# Substitutions in a nanobody directed at HigA

The site on killer suppression protein HigA, from Alphaproteobacteria, poses a mixed chemical problem. Methionine, alanine and proline side chains lie beside loops bearing charges and exposed peptide groups, so a binder must cover nonpolar surface while compensating any polar groups it removes from water. The structures and binding effects described here, however plausible, are computed rather than measured.

Target sequence: MELSFANAAIEKLCSNEREMKRRYGNDGARKLKTRLSELDAADRVGDLAAGNPHQLTGDLAGQYSLRLNGGNRLILAPVPPVPRAEDGSIAWAMVEHVMIMEIGDYHD

Starting nanobody (VHH): QVQLQESGGGLVQPGGSLRLSCAASGSISSIAMMGWYRQAPGKQREPVAISFSNGATWYAEPVKGRFTISRDNAQNKVYLQMNSLKPEDTAVYYCWLLLGYTGRESWGQGTQVTVSS

The predicted pose of the binder on its target:
Amino acid sequence: MELSFANAAIEKLCSNEREMKRRYGNDGARKLKTRLSELDAADRVGDLAAGNPHQLTGDLAGQYSLRLNGGNRLILAPVPPVPRAEDGSIAWAMVEHVMIMEIGDYHD
Amino acid sequence: QVQLQESGGGLVQPGGSLRLSCAASGSISSIAMMGWYRQAPGKQREPVAISFSNGATWYAEPVKGRFTISRDNAQNKVYLQMNSLKPEDTAVYYCWLLLGYTGRESWGQGTQVTVSS
Repeated sequence: MELSFANAAIEKLCSNEREMKRRYGNDGARKLKTRLSELDAADRVGDLAAGNPHQLTGDLAGQYSLRLNGGNRLILAPVPPVPRAEDGSIAWAMVEHVMIMEIGDYHD
Repeated sequence: QVQLQESGGGLVQPGGSLRLSCAASGSISSIAMMGWYRQAPGKQREPVAISFSNGATWYAEPVKGRFTISRDNAQNKVYLQMNSLKPEDTAVYYCWLLLGYTGRESWGQGTQVTVSS
């Protein structure tokens, strides 16, 4: 699916294996690369299986989480147009374009 | 329900600027996304600029570098500063939001922006 990045720092991190290894070690870098490859290859968010993909609640409602190593998460937002289910919720399974909002230790 | 009220549209010459404002009122719990769509005559409504709850922004490619979205979370307002306006920016601009808890969206009535010499 199509990927966008919330800022230049995240974009650099996602395109630079040396920076990934510096931030997360060899195993963390491997996991992040795997999640990015799975995102790139999937047609829709509904095609994702690994990393306990799920939508977030509270202040991060409208965003989505994929597990990395340890307590680290890959946080996603849908890029418009935002597909809707019959009940008016975000139809995450049909989302074809995501923005990578945050990579790191997520709490809440 | 949530009501959205836009203001700031109008007629402007190419190269000019406008600032759109939108105020949200009603039963608002948490706003996940808030921003602007536009619809030109004979075209589908398209997203223009979105502000996310964590402060990140998204811009459609045609407006990147010319438009700036900002958000006042305390007052549930969003603004669109439109600089270097072009005739192809002519459209009805709609305020839009997405509530976090319910995922429910709301639309304003639209404000006309016309860029013409």

Numbering is sequential along each chain and follows no antibody scheme. In the starting design, which is the first lead, CDR2 lies against target strand residues A77, M99 and M101, while CDR3 meets target loop residues R84 and I90.

## 1. S53→A, E105→L

Binder S53 hydrogen-bonds to target Q63, and binder E105 rests against target R84. Replacing them with alanine and leucine is predicted to be deleterious. No reliable binding pose emerges. Removing polar groups beside polar partners may be costly, but the two effects cannot be separated.

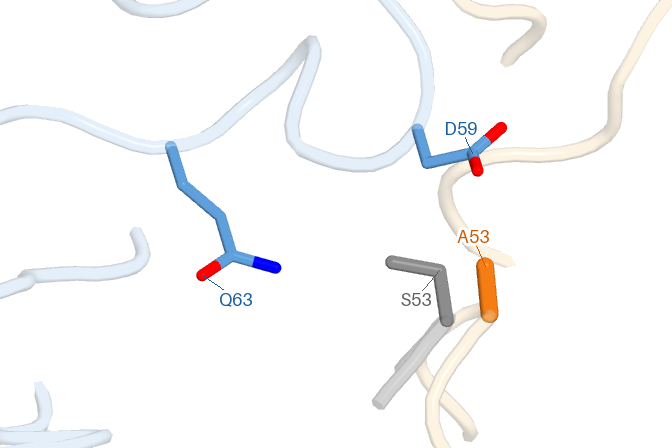
S53→A overlaid on the lead's pose near target D59 and Q63, with the old side chain gray, the new one orange and target residues blue. Here and below, any dashes link polar atoms that lie close in one sampled model; the description keeps to bonds found in a majority of the models.

## 2. L98→I, E105→L

This mutant pairs leucine at 105 with an isomer of binder L98, which contacts target I90. Predicted affinity falls. The binding geometry is uncertain, although losing an acid near target R84 is a plausible contributor.

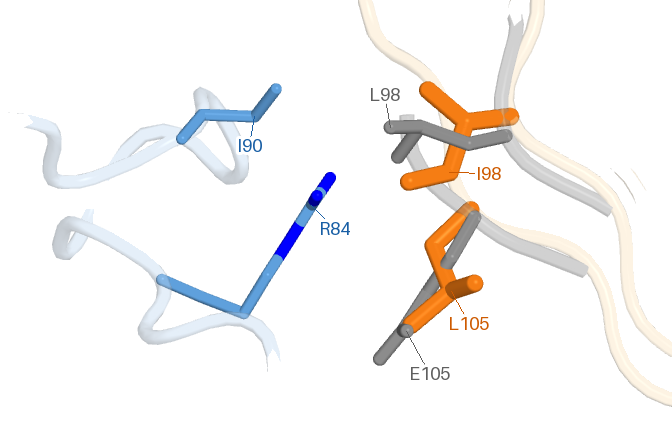
L98→I and E105→L overlaid near target R84 and I90.

## 3. S53→A, G100→A, E105→L

The substitutions facing target Q63 and R84 return, with a methyl group added at binder G100, which grazes target A61 and G62. The combination is expected to hurt. Its contacts cannot be assigned reliably. E105→L is common to all three mutants so far, which makes it a suspect without isolating it.

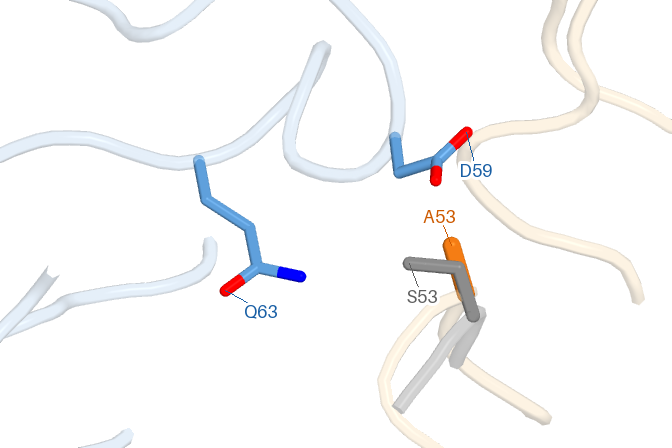
S53→A overlaid near target D59 and Q63.

## 4. I50→R, F52→W, L98→H

Three hydrophobic binder residues change: I50 on target P80, F52 on target A77, M99 and M101, and L98 on target I90. The predicted effect is strongly negative. With no dependable pose, a charge beside proline and an oversized ring remain only possible explanations.

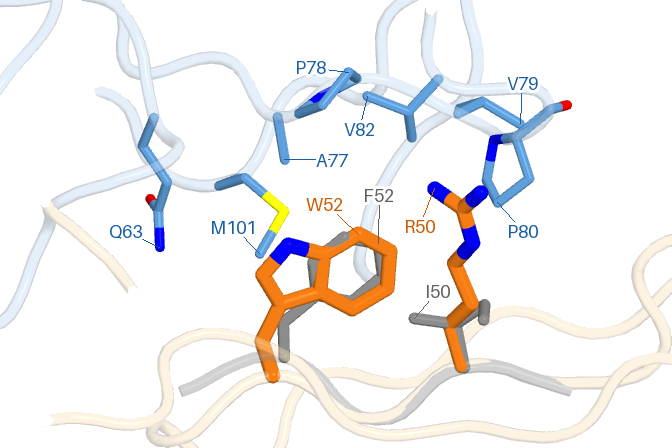
F52→W and I50→R overlaid near target A77, P80 and M101.

## 5. G100→R

Arginine replaces binder G100, at the fringe of target A61 and G62. This single substitution is expected to reduce affinity. The new contacts are uncertain; CDR3 may need glycine's small size or backbone freedom here.

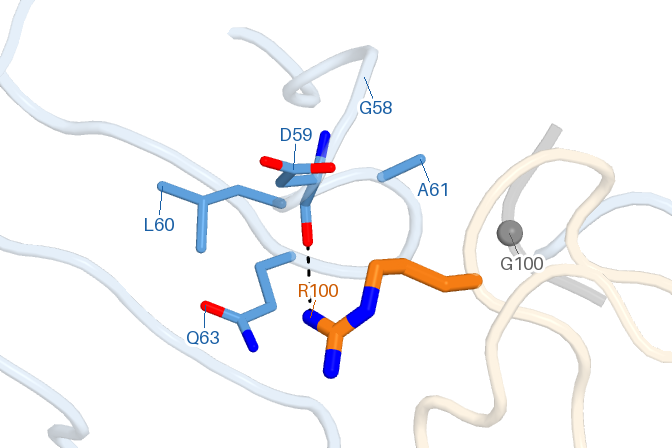
G100→R with target G58, D59, L60, A61 and Q63.

## 6. N54→D, Y101→R

Charges replace two marginal contacts, binder N54 near target M101 and binder Y101 near target A61. Predicted affinity falls sharply. The mutant cannot be placed with confidence, and the slight original contacts do not explain so large a loss.

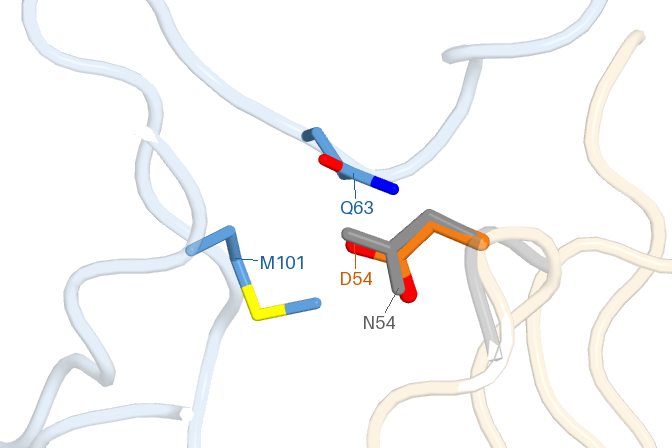
N54→D overlaid near target Q63 and M101.

## 7. L98→V, E105→S

Binder L98 and E105, lying against target I90 and R84 respectively, are both shortened. The predicted effect is negative, and the starting design remains the current lead. The pose is unresolved, but reduced reach or loss of the acid could be responsible.

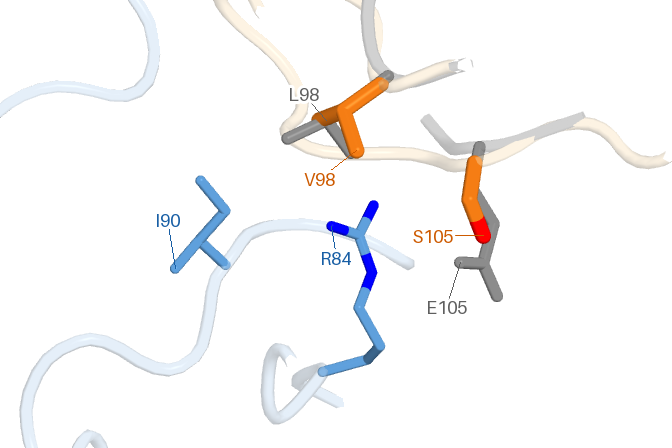
L98→V and E105→S overlaid near target R84 and I90.

## 8. F52→Y

A hydroxyl is added to binder F52, whose ring covers target A77, M99 and M101. Predicted affinity rises, and this mutant becomes the current lead.

Y52 keeps those contacts and hydrogen-bonds to the backbone of target P78. Satisfying a backbone carbonyl at the edge of a nonpolar patch probably explains the gain, which comes even though binder S53 loses its bond to target Q63.

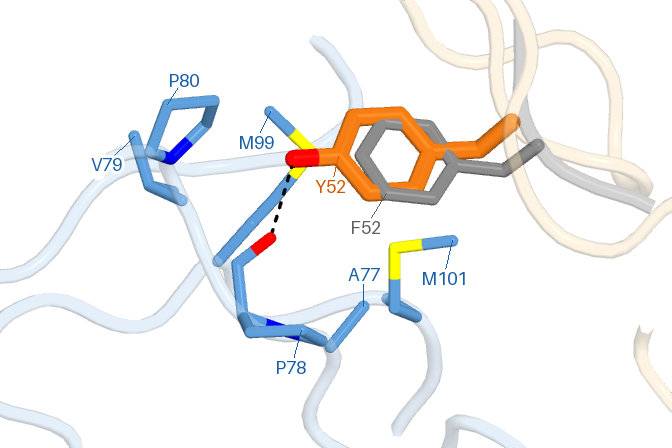
F52→Y with target A77, P78, M99 and M101.

## 9. Y52→G, G100→P, G103→S

Binder Y52 gives up its ring on the target's methionine patch. Proline replaces G100, which skims target G58, A61 and G62, and serine replaces G103, whose backbone bonds to target R84. Together they are predicted to be highly deleterious. No trustworthy pose results; the missing ring is a likely cause, though proline may also distort CDR3.

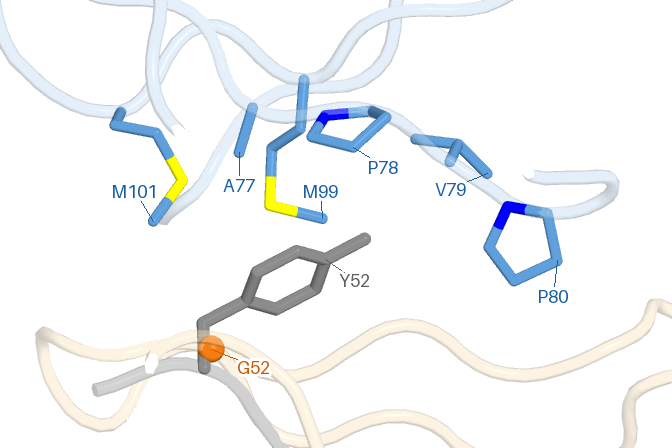
Y52→G overlaid near target A77, P78, M99 and M101.

## 10. A56→L

Binder A56, which touches target A6, is enlarged to leucine. The substitution is expected to hurt. L56 retains target A6 and reaches target M101, but binder N54 loses its own contact with that methionine. The larger side chain may simply displace a neighbor in already occupied space.

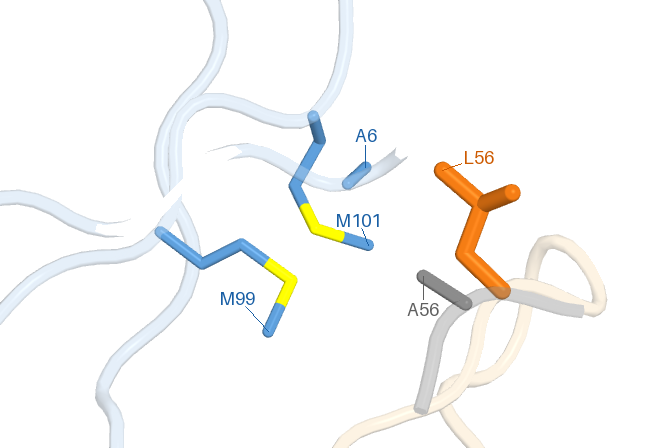
A56→L with target A6, M99 and M101.

## 11. I50→K, Y52→F

Lysine replaces binder I50 against target P80, and binder Y52 loses the hydroxyl that bonds to target P78. The pair is expected to reduce affinity greatly. The geometry is uncertain, but the reversion undoes an earlier gain, and a cation may be poorly accommodated against proline, as suspected in mutant 4.

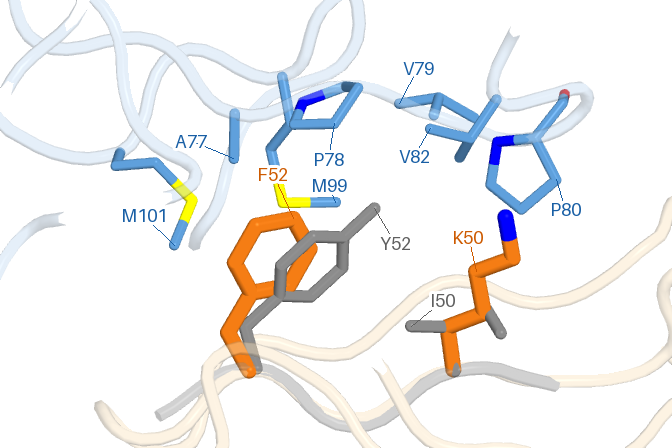
Y52→F and I50→K overlaid near target P78, P80 and M99.

## 12. A32→F, Y101→R

Binder A32 in CDR1 scarcely reaches target A61, while binder Y101 lies on target G58. Substituting phenylalanine and arginine is predicted to be beneficial, and both enter the current lead.

F32 packs against target G62, Q63, A77 and M101, whereas R101 only brushes target G58 and A61. Binder M33, W58 and W96 gain contacts with target P80, H97 and V82 respectively. Binder W58 leaves target P80, and binder E105 loses a salt bridge to target R84. The contacts suggest that F32 helps by filling space beside Y52, although it is not tested alone.

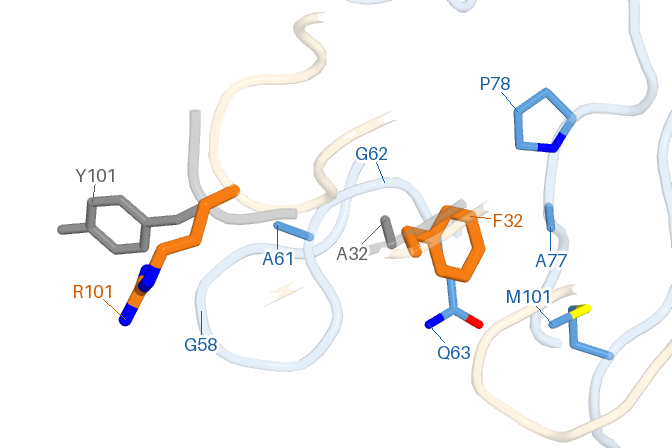
A32→F and Y101→R with target G58, A61, Q63, A77 and M101.

## 13. L98→Q, G103→V, E105→D

In the current lead, binder L98 contacts target V82, the G103 backbone bonds to target R84, and E105 hardly meets that arginine. Changing all three is expected to enhance affinity greatly, and the mutant takes over as the current lead.

Q98 hydrogen-bonds to target R84, and D105 forms a salt bridge with it. V103 preserves the backbone bond while adding contacts with target A61 and I90. Binder R104 also gains a bond to the backbone of target D87. Surrounding the target arginine with polar partners, with nonpolar packing alongside, probably accounts for the gain, but the credit belongs to the set.

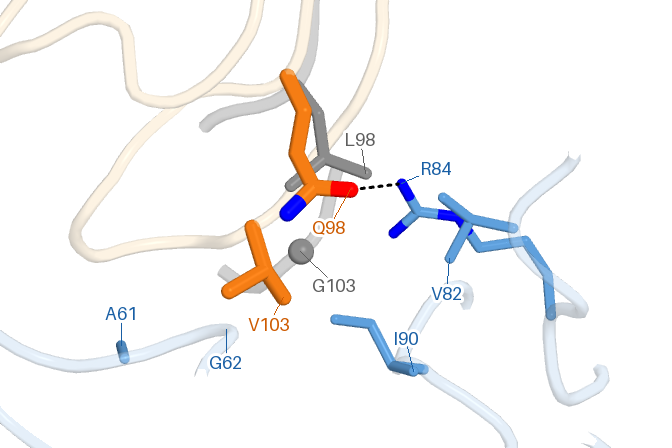
G103→V and L98→Q with target A61, V82, R84 and I90.

## 14. N54→R, D105→S

Binder N54 rests on target M101, and binder D105 pairs with target R84. With arginine and serine in their places, predicted affinity falls. R54 makes only glancing contact with target E102, as does S105 with target R84. Packing and a salt bridge appear to be surrendered without replacement.

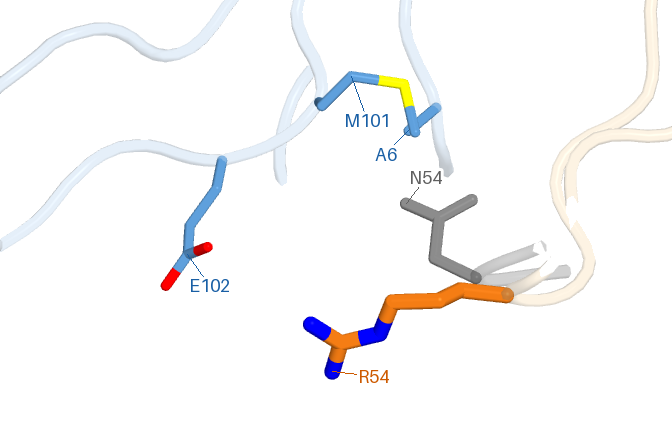
N54→R with target A6, M101 and E102.

## 15. Y52→S

Serine replaces binder Y52, which covers target A77, M99 and M101 and bonds to target P78. The predicted effect is strongly negative. Although no pose is reliable, the result suggests that a hydroxyl is insufficient without the ring that positions it and covers the patch.

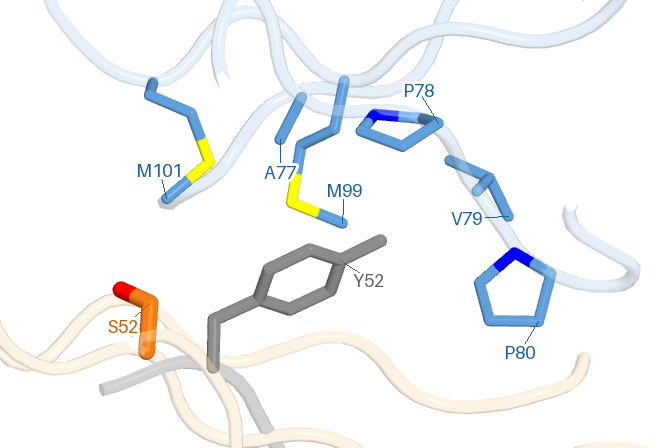
Y52→S overlaid near target A77, P78, M99 and M101.

## 16. R101→Y

Binder R101, which now forms a salt bridge with target D59, reverts to tyrosine. Predicted affinity falls steeply, so the current lead keeps arginine.

The pose shifts. Y101 contacts target Q55, A61, G62, I90 and W92, and its backbone bonds to that of I90. Binder F32 and M33 gain target P78, and binder N54 bonds to the target M101 backbone. However, binder M33 and Y37 leave target P80, and binder P47 leaves target P81. The new contacts apparently fail to offset the lost salt bridge and proline packing.

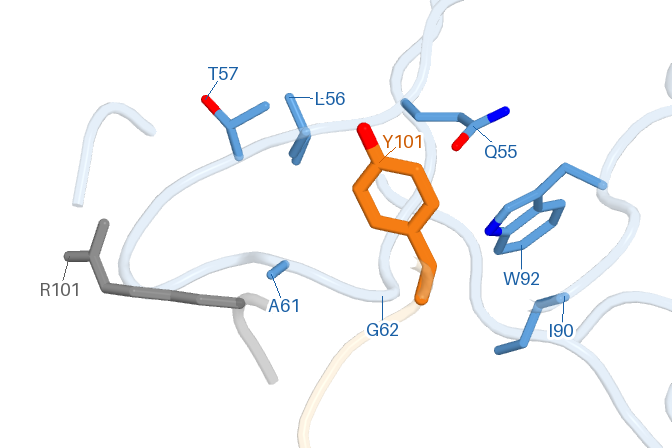
R101→Y, with the previous binder overlaid on the new pose, near target Q55, A61, I90 and W92.

## The final design and what the target favors

The best design is mutant 13, which carries A32→F, F52→Y, L98→Q, Y101→R, G103→V and E105→D. Its predicted affinity is far above that of the start, and its interface is modelled with confidence.

Final sequence: QVQLQESGGGLVQPGGSLRLSCAASGSISSIFMMGWYRQAPGKQREPVAISYSNGATWYAEPVKGRFTISRDNAQNKVYLQMNSLKPEDTAVYYCWLQLGRTVRDSWGQGTQVTVSS

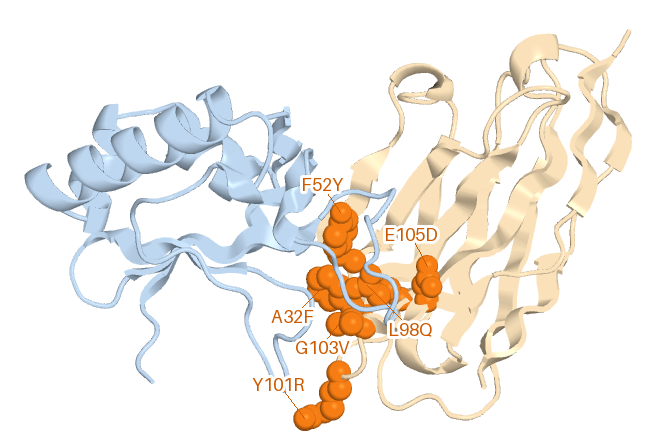
The final complex, with the target pale blue, the binder pale orange and side chains that differ from the start as orange spheres.

The predictions favor aromatic residues at binder positions 32 and 52 over target A77 and M101, with tyrosine at 52 to reach the target P78 backbone. Target P80 is enclosed by the largely nonpolar side chains of binder M33, Y37, P47, I50 and W96. In CDR3, the favored combination offers target R84 an amide at 98 and a short acid at 105, along with a backbone bond from valine 103, which also packs against target A61 and I90. Arginine at 101 complements target D59.

Single substitutions argue against serine at binder position 52, leucine at 56, arginine at 100 and, in the final context, tyrosine at 101. Combined substitutions argue more tentatively against charges at 50 or 54 and against removing the acid at 105. Added bulk is favored where it fills vacant space, and disfavored where it unseats the binder from the target's prolines.